Student: The target is a bacterial thioredoxin-dependent peroxiredoxin: MKIGQKLKNIKLTVDNNTVLTEKELTGKKVIIYFYPKDDTPGCTTEAIDFTSFKKKFEKLNVSIIGVSKDSILKHSKFIQKHNLKIELAADEDGSLCEMFGVWIEKSMYGKKYMGIERSTFLFDENLSLIYVWKKVKVKNHVQEVFDHISNLS

The starting design is a 63-residue minibinder: GAGRFEDLSEPDPIMEHIDNVRLSPAEAEALIARALELARATGDPDIREIFYALAREIRRRQQ

This is the structural model for those sequences.
């Protein structure tokens, strides 16, 4: 996915199997971030960090949606366990990861495997991609995203 | 509670637990068992070796 590209044919299945499409997403800046797995150390820290910034992002009229291949049931448990205040979309078939280009070849112990690249995508109010963070390290990331958006105003 | 690892199917989440959580002996054995299960289930020899290497790393850190 490239800067300036419009988000088309998007379906984000979130809590209670509610589906968010372009219609629901248009009108606010949208953060869509990708993470490997619910309730793992780094993914938990990232979700808690986004939650702690929720009110700050709301003041900037920014929505926050996290995406992993975990089911809605897993997302609901993860949200409840950590009191998360962000929406989590289930990408069980991997189609969102493919659309965003974040299902990538990785290396571990000198061998190749496929995995989700921790990443964050920022869309404007018309769902045009305006910024991308790739190969995200969780420490200070949410602050960095917030500062970036704050400087756009 | 003690972590349940049955929903882990990818190398990255397993490595994240190894790197960021001090595992109890029971948790370590459960994660090793899961890694070995995944190693036996995959048809890809490279992925099999990754899961074997993860299992060995968990054991090494317990010593």
């Amino acid at each position: 996915m490239k800067i300036g590209q419009k988000l088309k044919n998007i379906k984000l299945t979130v809590d209670n199997n509610t589906v968010l499409t372009e219609k629901e997403l248009t009108g606010k800046k949208v953060i869509i971030y990708f993470y490997p797995k619910d309730d793992t150390p780094g993914c938990t820290t990232e979700a808690i960090d986004f939650t702690s910034f929720k009110k700050k992002f709301e003041k900037l009229n920014v929505s926050i949606i996290g995406v992993s291949k975990d089911s809605i049931l897993k997302h609901s448990k993860f949200i409840q366990k950590h009191n998360l205040k962000i929406e989590l979309a289930a990408d069980e078939d991997g189609s969102l990861c493919e659309m965003f280009g974040v299902w990538i070849e990785k290396s571990m112990y000198g061998k190749k495997y496929m995995g989700i690249e921790r990443s964050t995508f920022l869309f404007d109010e018309n769902l045009s991609l305006i910024y991308v963070w790739k190969k995200v390290k969780v420490k200070n990331h949410v602050q960095e995203v917030f500062d970036h958006i704050s400087n756009l105003s | 509670g003690a972590g349940r690892f049955e929903d882990l199917s990818e190398p990255d989440p397993i490595m994240e637990h190894i790197d960021n959580v001090r595992l109890s002996p029971a948790e370590a054995e459960a994660l090793i068992a899961r890694a070995l299960e995944l190693a036996r289930a995959t048809g890809d020899p490279d992925i099999r070796e990754i899961f074997y290497a993860l299992a060995r790393e968990i054991r090494r850190r317990q010593q």

What does the site look like?

Tutor: On one side, target T40, P41 and G42 meet the binder's first helix. On the other, target M108, Y109 and Y113 offer a largely hydrophobic surface to its first and third helices. Target K37, K74, K106, K111 and R118 add positive charge. All structures and binding effects here are computed rather than measured, and may be mistaken.

Student: The first candidate combines E10D, D12I, H17F and A53E. Binder E10 grazes target W103, D12 bonds with target K106 and Y113, H17 rests on target T40 and P41, and A53 on target Y109. Is this an upgrade?

Tutor: No, a large predicted downgrade, with no reliable pose. Losing D12's salt bridge and hydrogen bond may contribute, but the four effects cannot be separated.

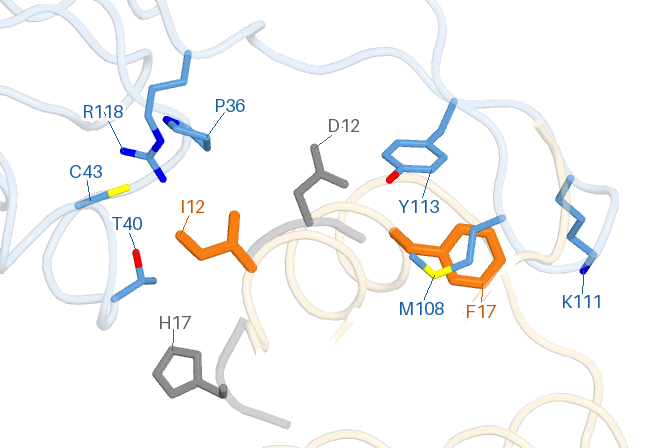
D12I and H17F near target T40, M108 and Y113, with old side chains gray, new ones orange and target residues blue. Each close-up shows one of several predicted models, with close polar atoms joined by dashes; the text counts only contacts that most of the models share.

Student: Binder L8 touches target K37, P11 and I50 share target M108 and Y113, and D46 and I50 meet target K111. With L8W, P11T, D46Y and I50M, would you call the binder stronger or weaker?

Tutor: Much weaker, as predicted, and its placement is uncertain. Bulkier side chains might disrupt the fit, and tyrosine cannot replace D46's salt bridge.

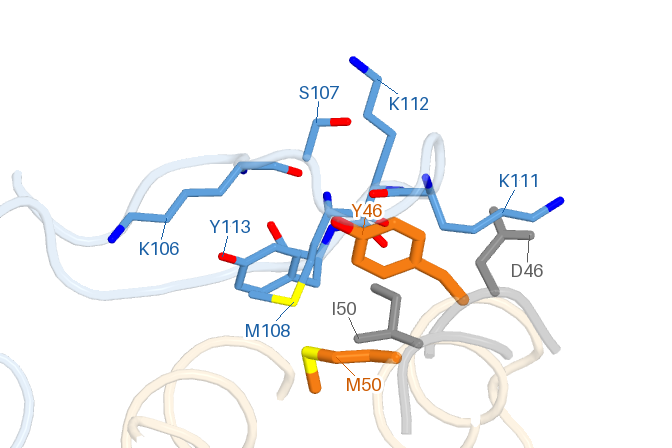
I50M and D46Y overlaid on the earlier pose, near target M108, K111 and Y113.

Student: Next come V21L, D46T, A53T and L54D. Binder V21 contacts target P41, D46 target K111, and A53 and L54 target Y109, with L54 also reaching target M108. Which describes this candidate: stronger than the running best, or weaker?

Tutor: Far weaker in the prediction, without a trustworthy pose. Putting aspartate's charge against a hydrophobic surface is one plausible cause among several.

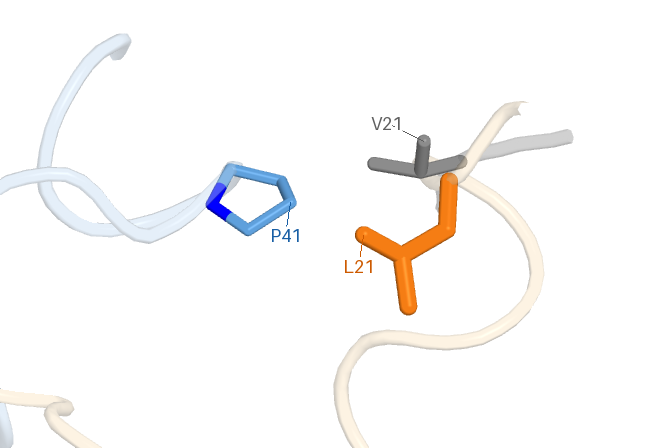
V21L overlaid on the earlier pose, beside target P41.

Student: Binder E10, in a loop, only brushes target W103. Does E10L undermine what the running best does well?

Tutor: Yes, it severely undermines predicted binding, and no dependable pose emerges. That faint contact does not explain so large a loss.

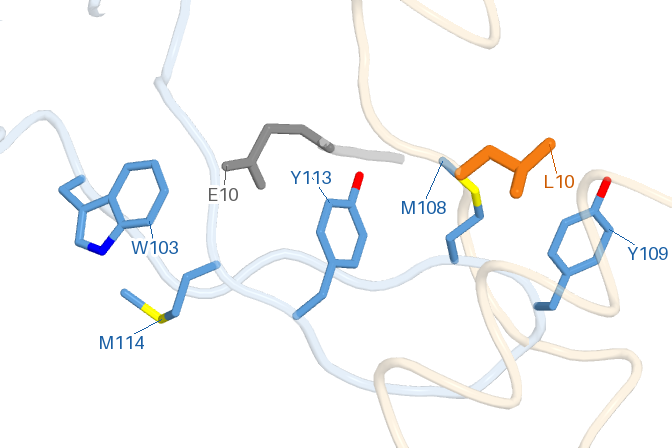
E10L overlaid on the earlier pose, near target W103 and Y113.

Student: In the binder's first helix, M15 lies against target M108 and Y109. Is M15R an upgrade?

Tutor: Yes, a predicted upgrade, and it joins the running best. R15 still lies against target M108 and now hydrogen-bonds to Y109, although binder E49 loses touch with target K111. Arginine probably suits this spot because its long stem packs while its polar tip bonds.

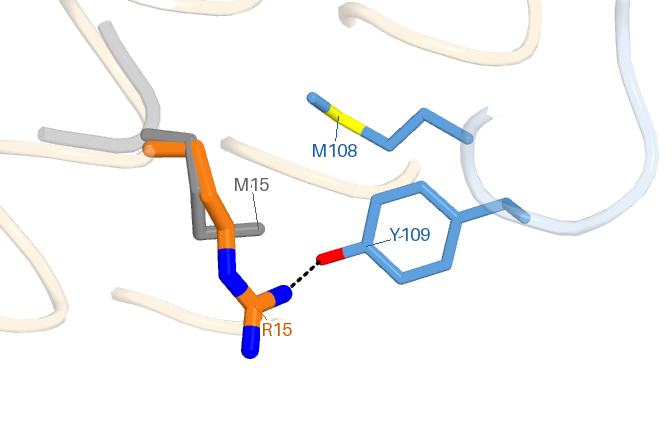
M15R beside target M108 and Y109.

Student: Binder loop residue D7 makes a backbone hydrogen bond with target K37 and touches target K74. Would D7N give a stronger or weaker binder?

Tutor: A much weaker one is expected, with no settled placement. Asparagine is similar in size but neutral, which suggests that negative charge matters near these lysines.

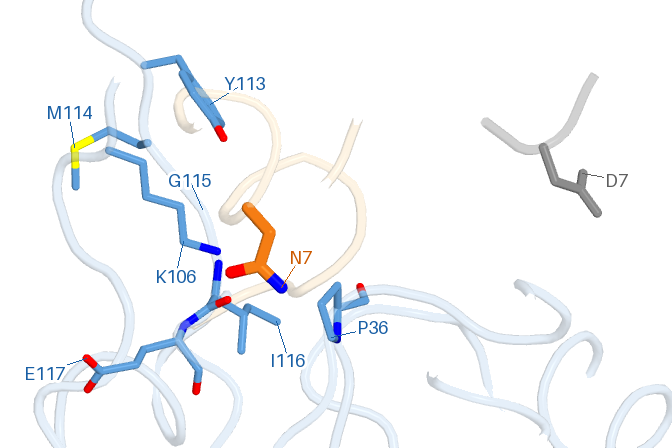
D7N overlaid on the earlier pose, with target P36, K106 and Y113.

Student: Binder P11 touches target M108 and Y113, R15 target M108 and Y109, D46 target K111, and I47 target Y113. Is the candidate with P11R, R15D, D46S and I47R better described as stronger or weaker?

Tutor: Far weaker by prediction, and it lacks a convincing pose. Two new arginines may sit poorly on a hydrophobic patch bordered by lysines, though no substitution is isolated.

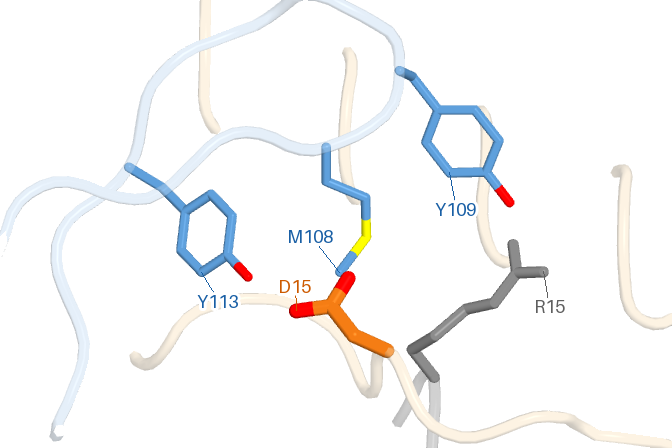
R15D overlaid on the earlier pose, near target M108, Y109 and Y113.

Student: E16, in the binder's first helix, touches target P41, hydrogen-bonds to target T40 and the G42 backbone, and forms a salt bridge with target R118. Does E16S undermine that?

Tutor: Yes, predicted binding falls sharply. Serine only skims target G42 and R118, the pose shifts, and binder D7, L8 and P11 lose contacts. It is probably a poor substitute for a carboxylate that accepts several hydrogen bonds.

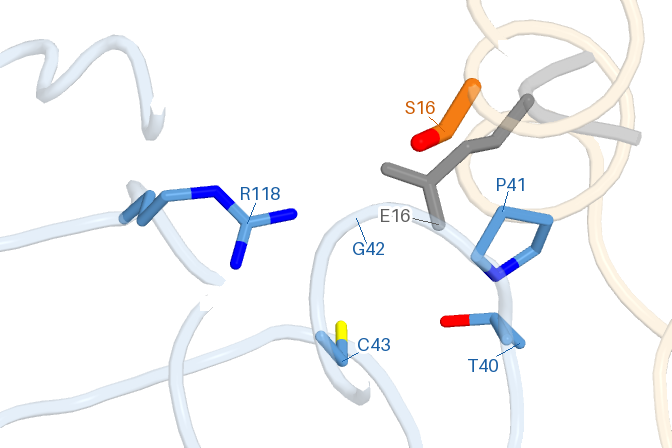
E16S among target T40, P41, G42 and R118.

Student: Back at binder E10, with its light touch on target W103, is E10D alone an upgrade?

Tutor: No, a steep predicted downgrade. D10 makes no lasting target contact. Keeping the charge is apparently insufficient, but the contacts leave this sensitivity unexplained.

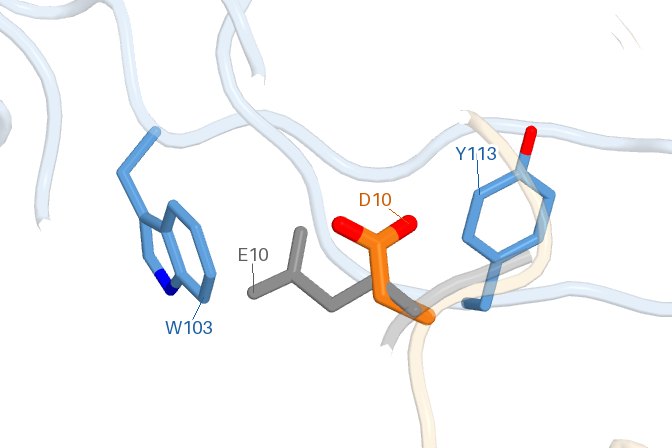
E10D near target W103 and Y113.

Student: If E16L replaces the binder glutamate that engages target T40, P41, G42 and R118, is the result stronger or weaker?

Tutor: Much weaker, as modelled, with no credible pose. Leucine's side chain cannot accept hydrogen bonds, so it probably leaves this polar spot unsatisfied.

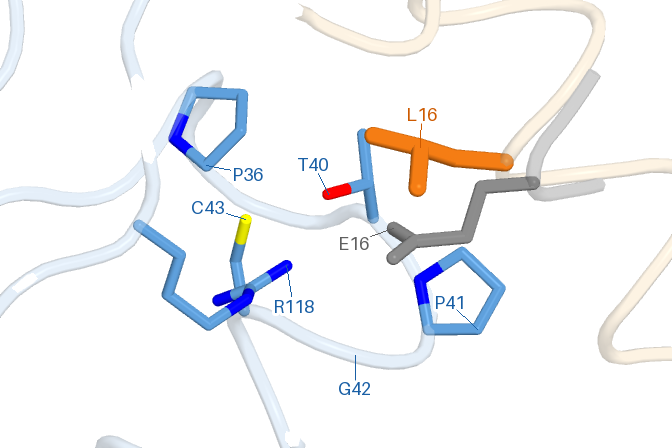
E16L overlaid on the earlier pose, near target T40, G42 and R118.

Student: Consider L8F, D12A, D46G and A53L. Binder L8 meets target K37, D12 target K106 and Y113, D46 target K111, and A53 target Y109. Which fits: stronger than the running best, or weaker?

Tutor: Far weaker is the prediction, and the placement is unreliable. Removing two acids beside target lysines could hurt, as could glycine in a helix, but the blame cannot be divided.

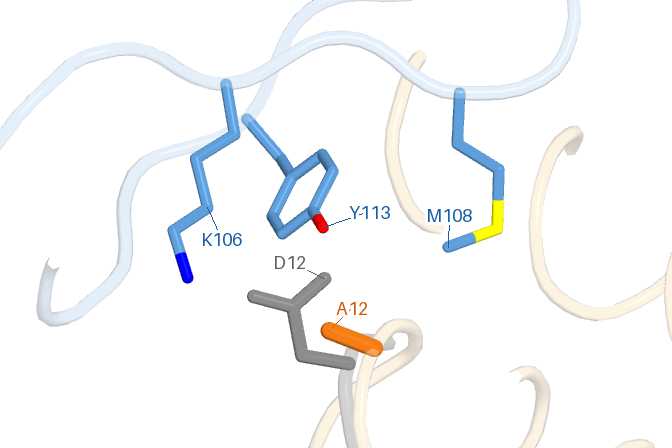
D12A near target K106, M108 and Y113.

Student: L54, in the binder's third helix, leans on target M108 and Y109. Does L54V undermine the running best?

Tutor: Yes, heavily, in the prediction. V54 has no stable target contact, and the binder adopts a different pose. Valine is shorter and less suited to helices, so leucine's reach may be needed.

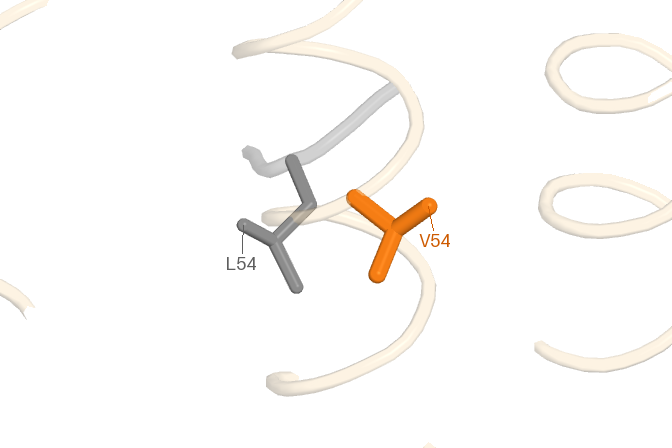
L54V with the old binder overlaid on the new pose, and no target residue close enough to draw.

Student: Binder L8 and P13 touch target K37, E16 bonds to target T40, G42 and R118, and D46 meets target K111. Is combining L8K, P13L, E16A and D46T an upgrade?

Tutor: No, a major predicted downgrade, with no clear pose. That agrees with the other losses of the acid at position 16, although the accompanying substitutions may also matter.

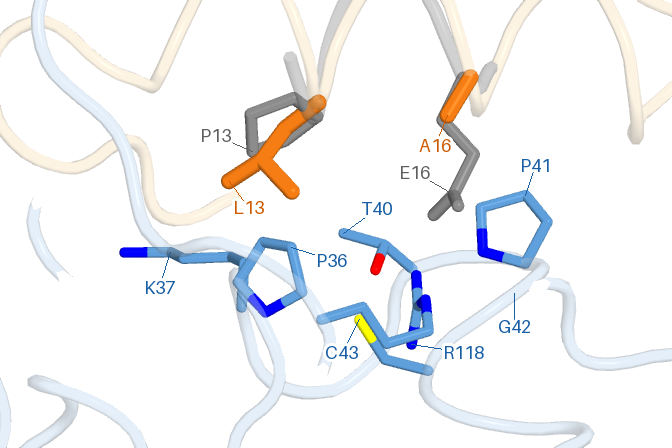
E16A and P13L overlaid on the earlier pose, near target K37, T40 and R118.

Student: Now take P13D, E16D, L36E and I47V. Binder P13 touches target K37, E16 target T40, P41, G42 and R118, and I47 target Y113. L36, in the binder's second helix, has no regular target contact. Would you call the result stronger or weaker?

Tutor: Much stronger by prediction, so all four enter the running best. D13 still touches target K37, and V47 target Y113. D16 keeps the hydrogen bonds to target T40 and G42 and nestles against T40 and P41, without the R118 salt bridge. Binder E57 gains a hydrogen bond to target Y109, while L8 leaves target K37. The shorter acid may fit more snugly, and extra negative charge may suit the lysine-rich site, but no single substitution can take the credit.

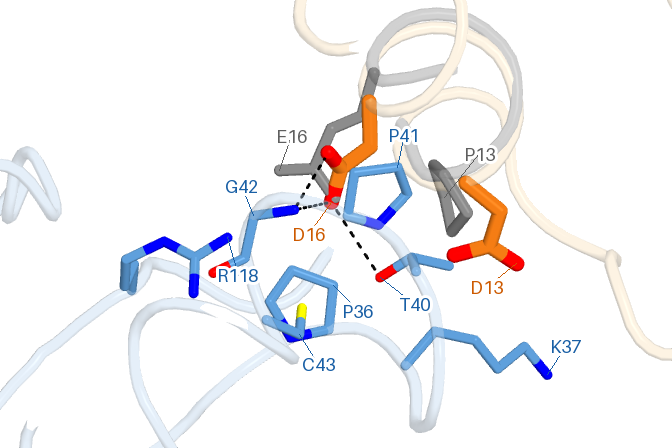
E16D and P13D among target K37, T40, P41, G42 and R118.

Student: P11, at the start of the binder's first helix, rests on target M108 and Y113. Which better describes P11M: stronger or weaker?

Tutor: Far weaker, as computed. Methionine touches the same pair, but the pose shifts. Binder L8, S9 and E10 gain contacts, while D7 loses its bonds to target K37 and K74, and D13 leaves K37. Proline's rigidity may hold the neighboring loop in position.

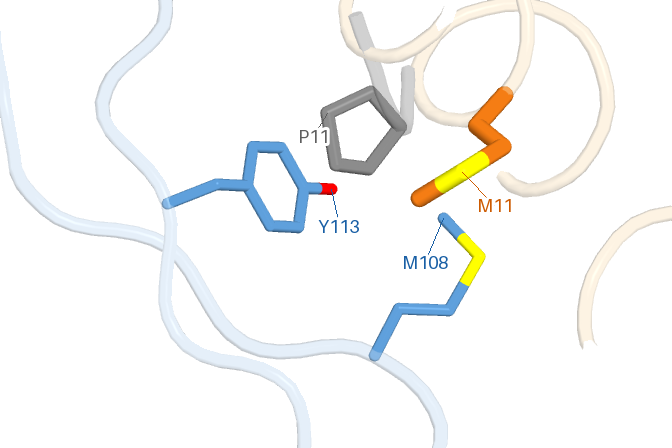
P11M beside target M108 and Y113.

Student: Further along that helix, H17 sits against target T40 and P41. Does H17L undermine the fit?

Tutor: Yes, modelled binding suffers greatly. L17 retains only target P41. Binder D13 picks up target T40, but D16 stops packing there, and D7 loses its salt bridge to target K74. Histidine's flat, polar ring probably matches this surface better.

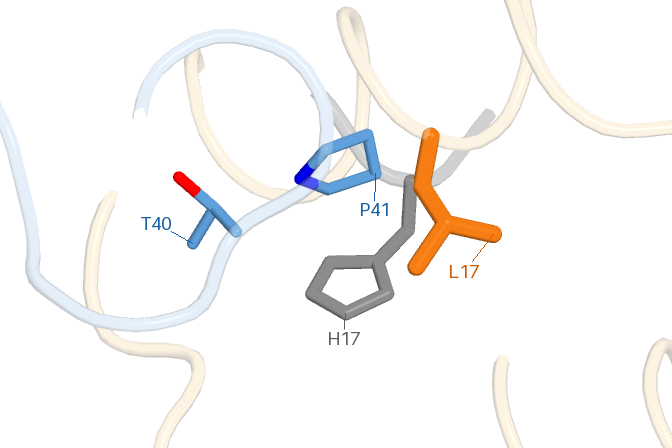
H17L beside target T40 and P41.

Student: D46, in the binder's third helix, contacts target K111. Is D46S an upgrade?

Tutor: No, it is predicted to be a large downgrade. Serine merely grazes target K111 and K112. The acid likely attracts these lysines even without a persistent salt bridge.

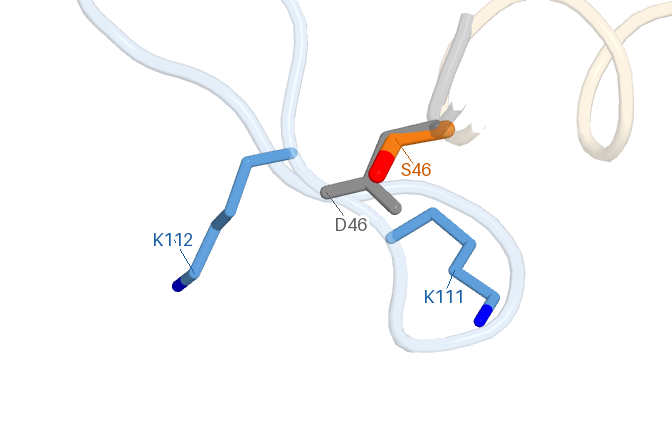
D46S near target K111 and K112.

Student: Binder R15 touches target M108 and hydrogen-bonds to target Y109. Would R15M make the binder stronger or weaker?

Tutor: Much weaker, the prediction says. Methionine keeps only target M108, while binder D7 loses its salt bridge to target K74 and D16 loses its hold on target T40. Arginine's hydrogen bond may help steady the whole interface.

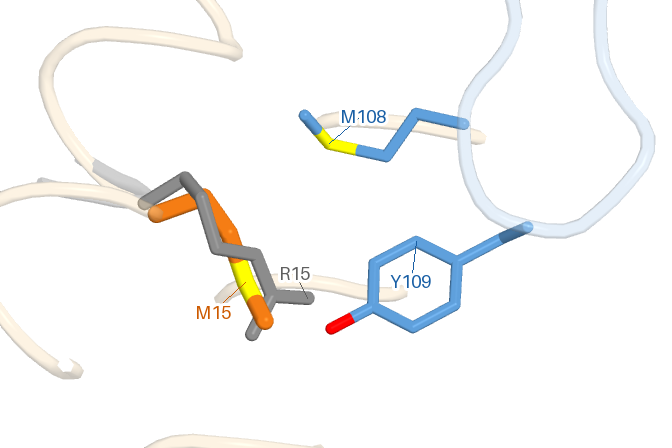
R15M with the old binder overlaid on the new pose, beside target M108 and Y109.

Student: Which design is best overall?

Tutor: The one carrying P13D, M15R, E16D, L36E and I47V. It is predicted to bind far better than the start, with a confidently modelled interface: GAGRFEDLSEPDDIRDHIDNVRLSPAEAEALIARAEELARATGDPDVREIFYALAREIRRRQQ

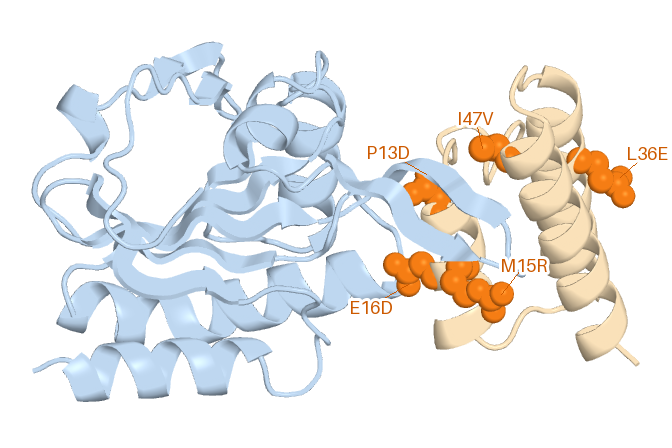
The whole final complex, with the target pale blue, the binder pale orange and side chains that differ from the start as orange spheres.

Student: What does this target want from a binder?

Tutor: The predictions favor acids facing the target's lysines: binder D7 by K74, D12 by K106, D13 by K37 and D46 by K111. Single substitutions support this at positions 7 and 46. They also favor a carboxylate at binder position 16, bonding to target T40 and the G42 backbone, with binder H17 and V21 against target P41. The salt bridge to target R118 appears dispensable.

Over target M108, Y109 and Y113, they favor nonpolar packing from binder P11, V47, I50, A53 and L54, edged by hydrogen bonds from binder R15 and E57 to target Y109. They argue against neutralizing the interface acids, shortening L54, or putting methionine at 11 or 15 or leucine at 17. Binder E10 is also best kept, even though its contacts do not reveal why.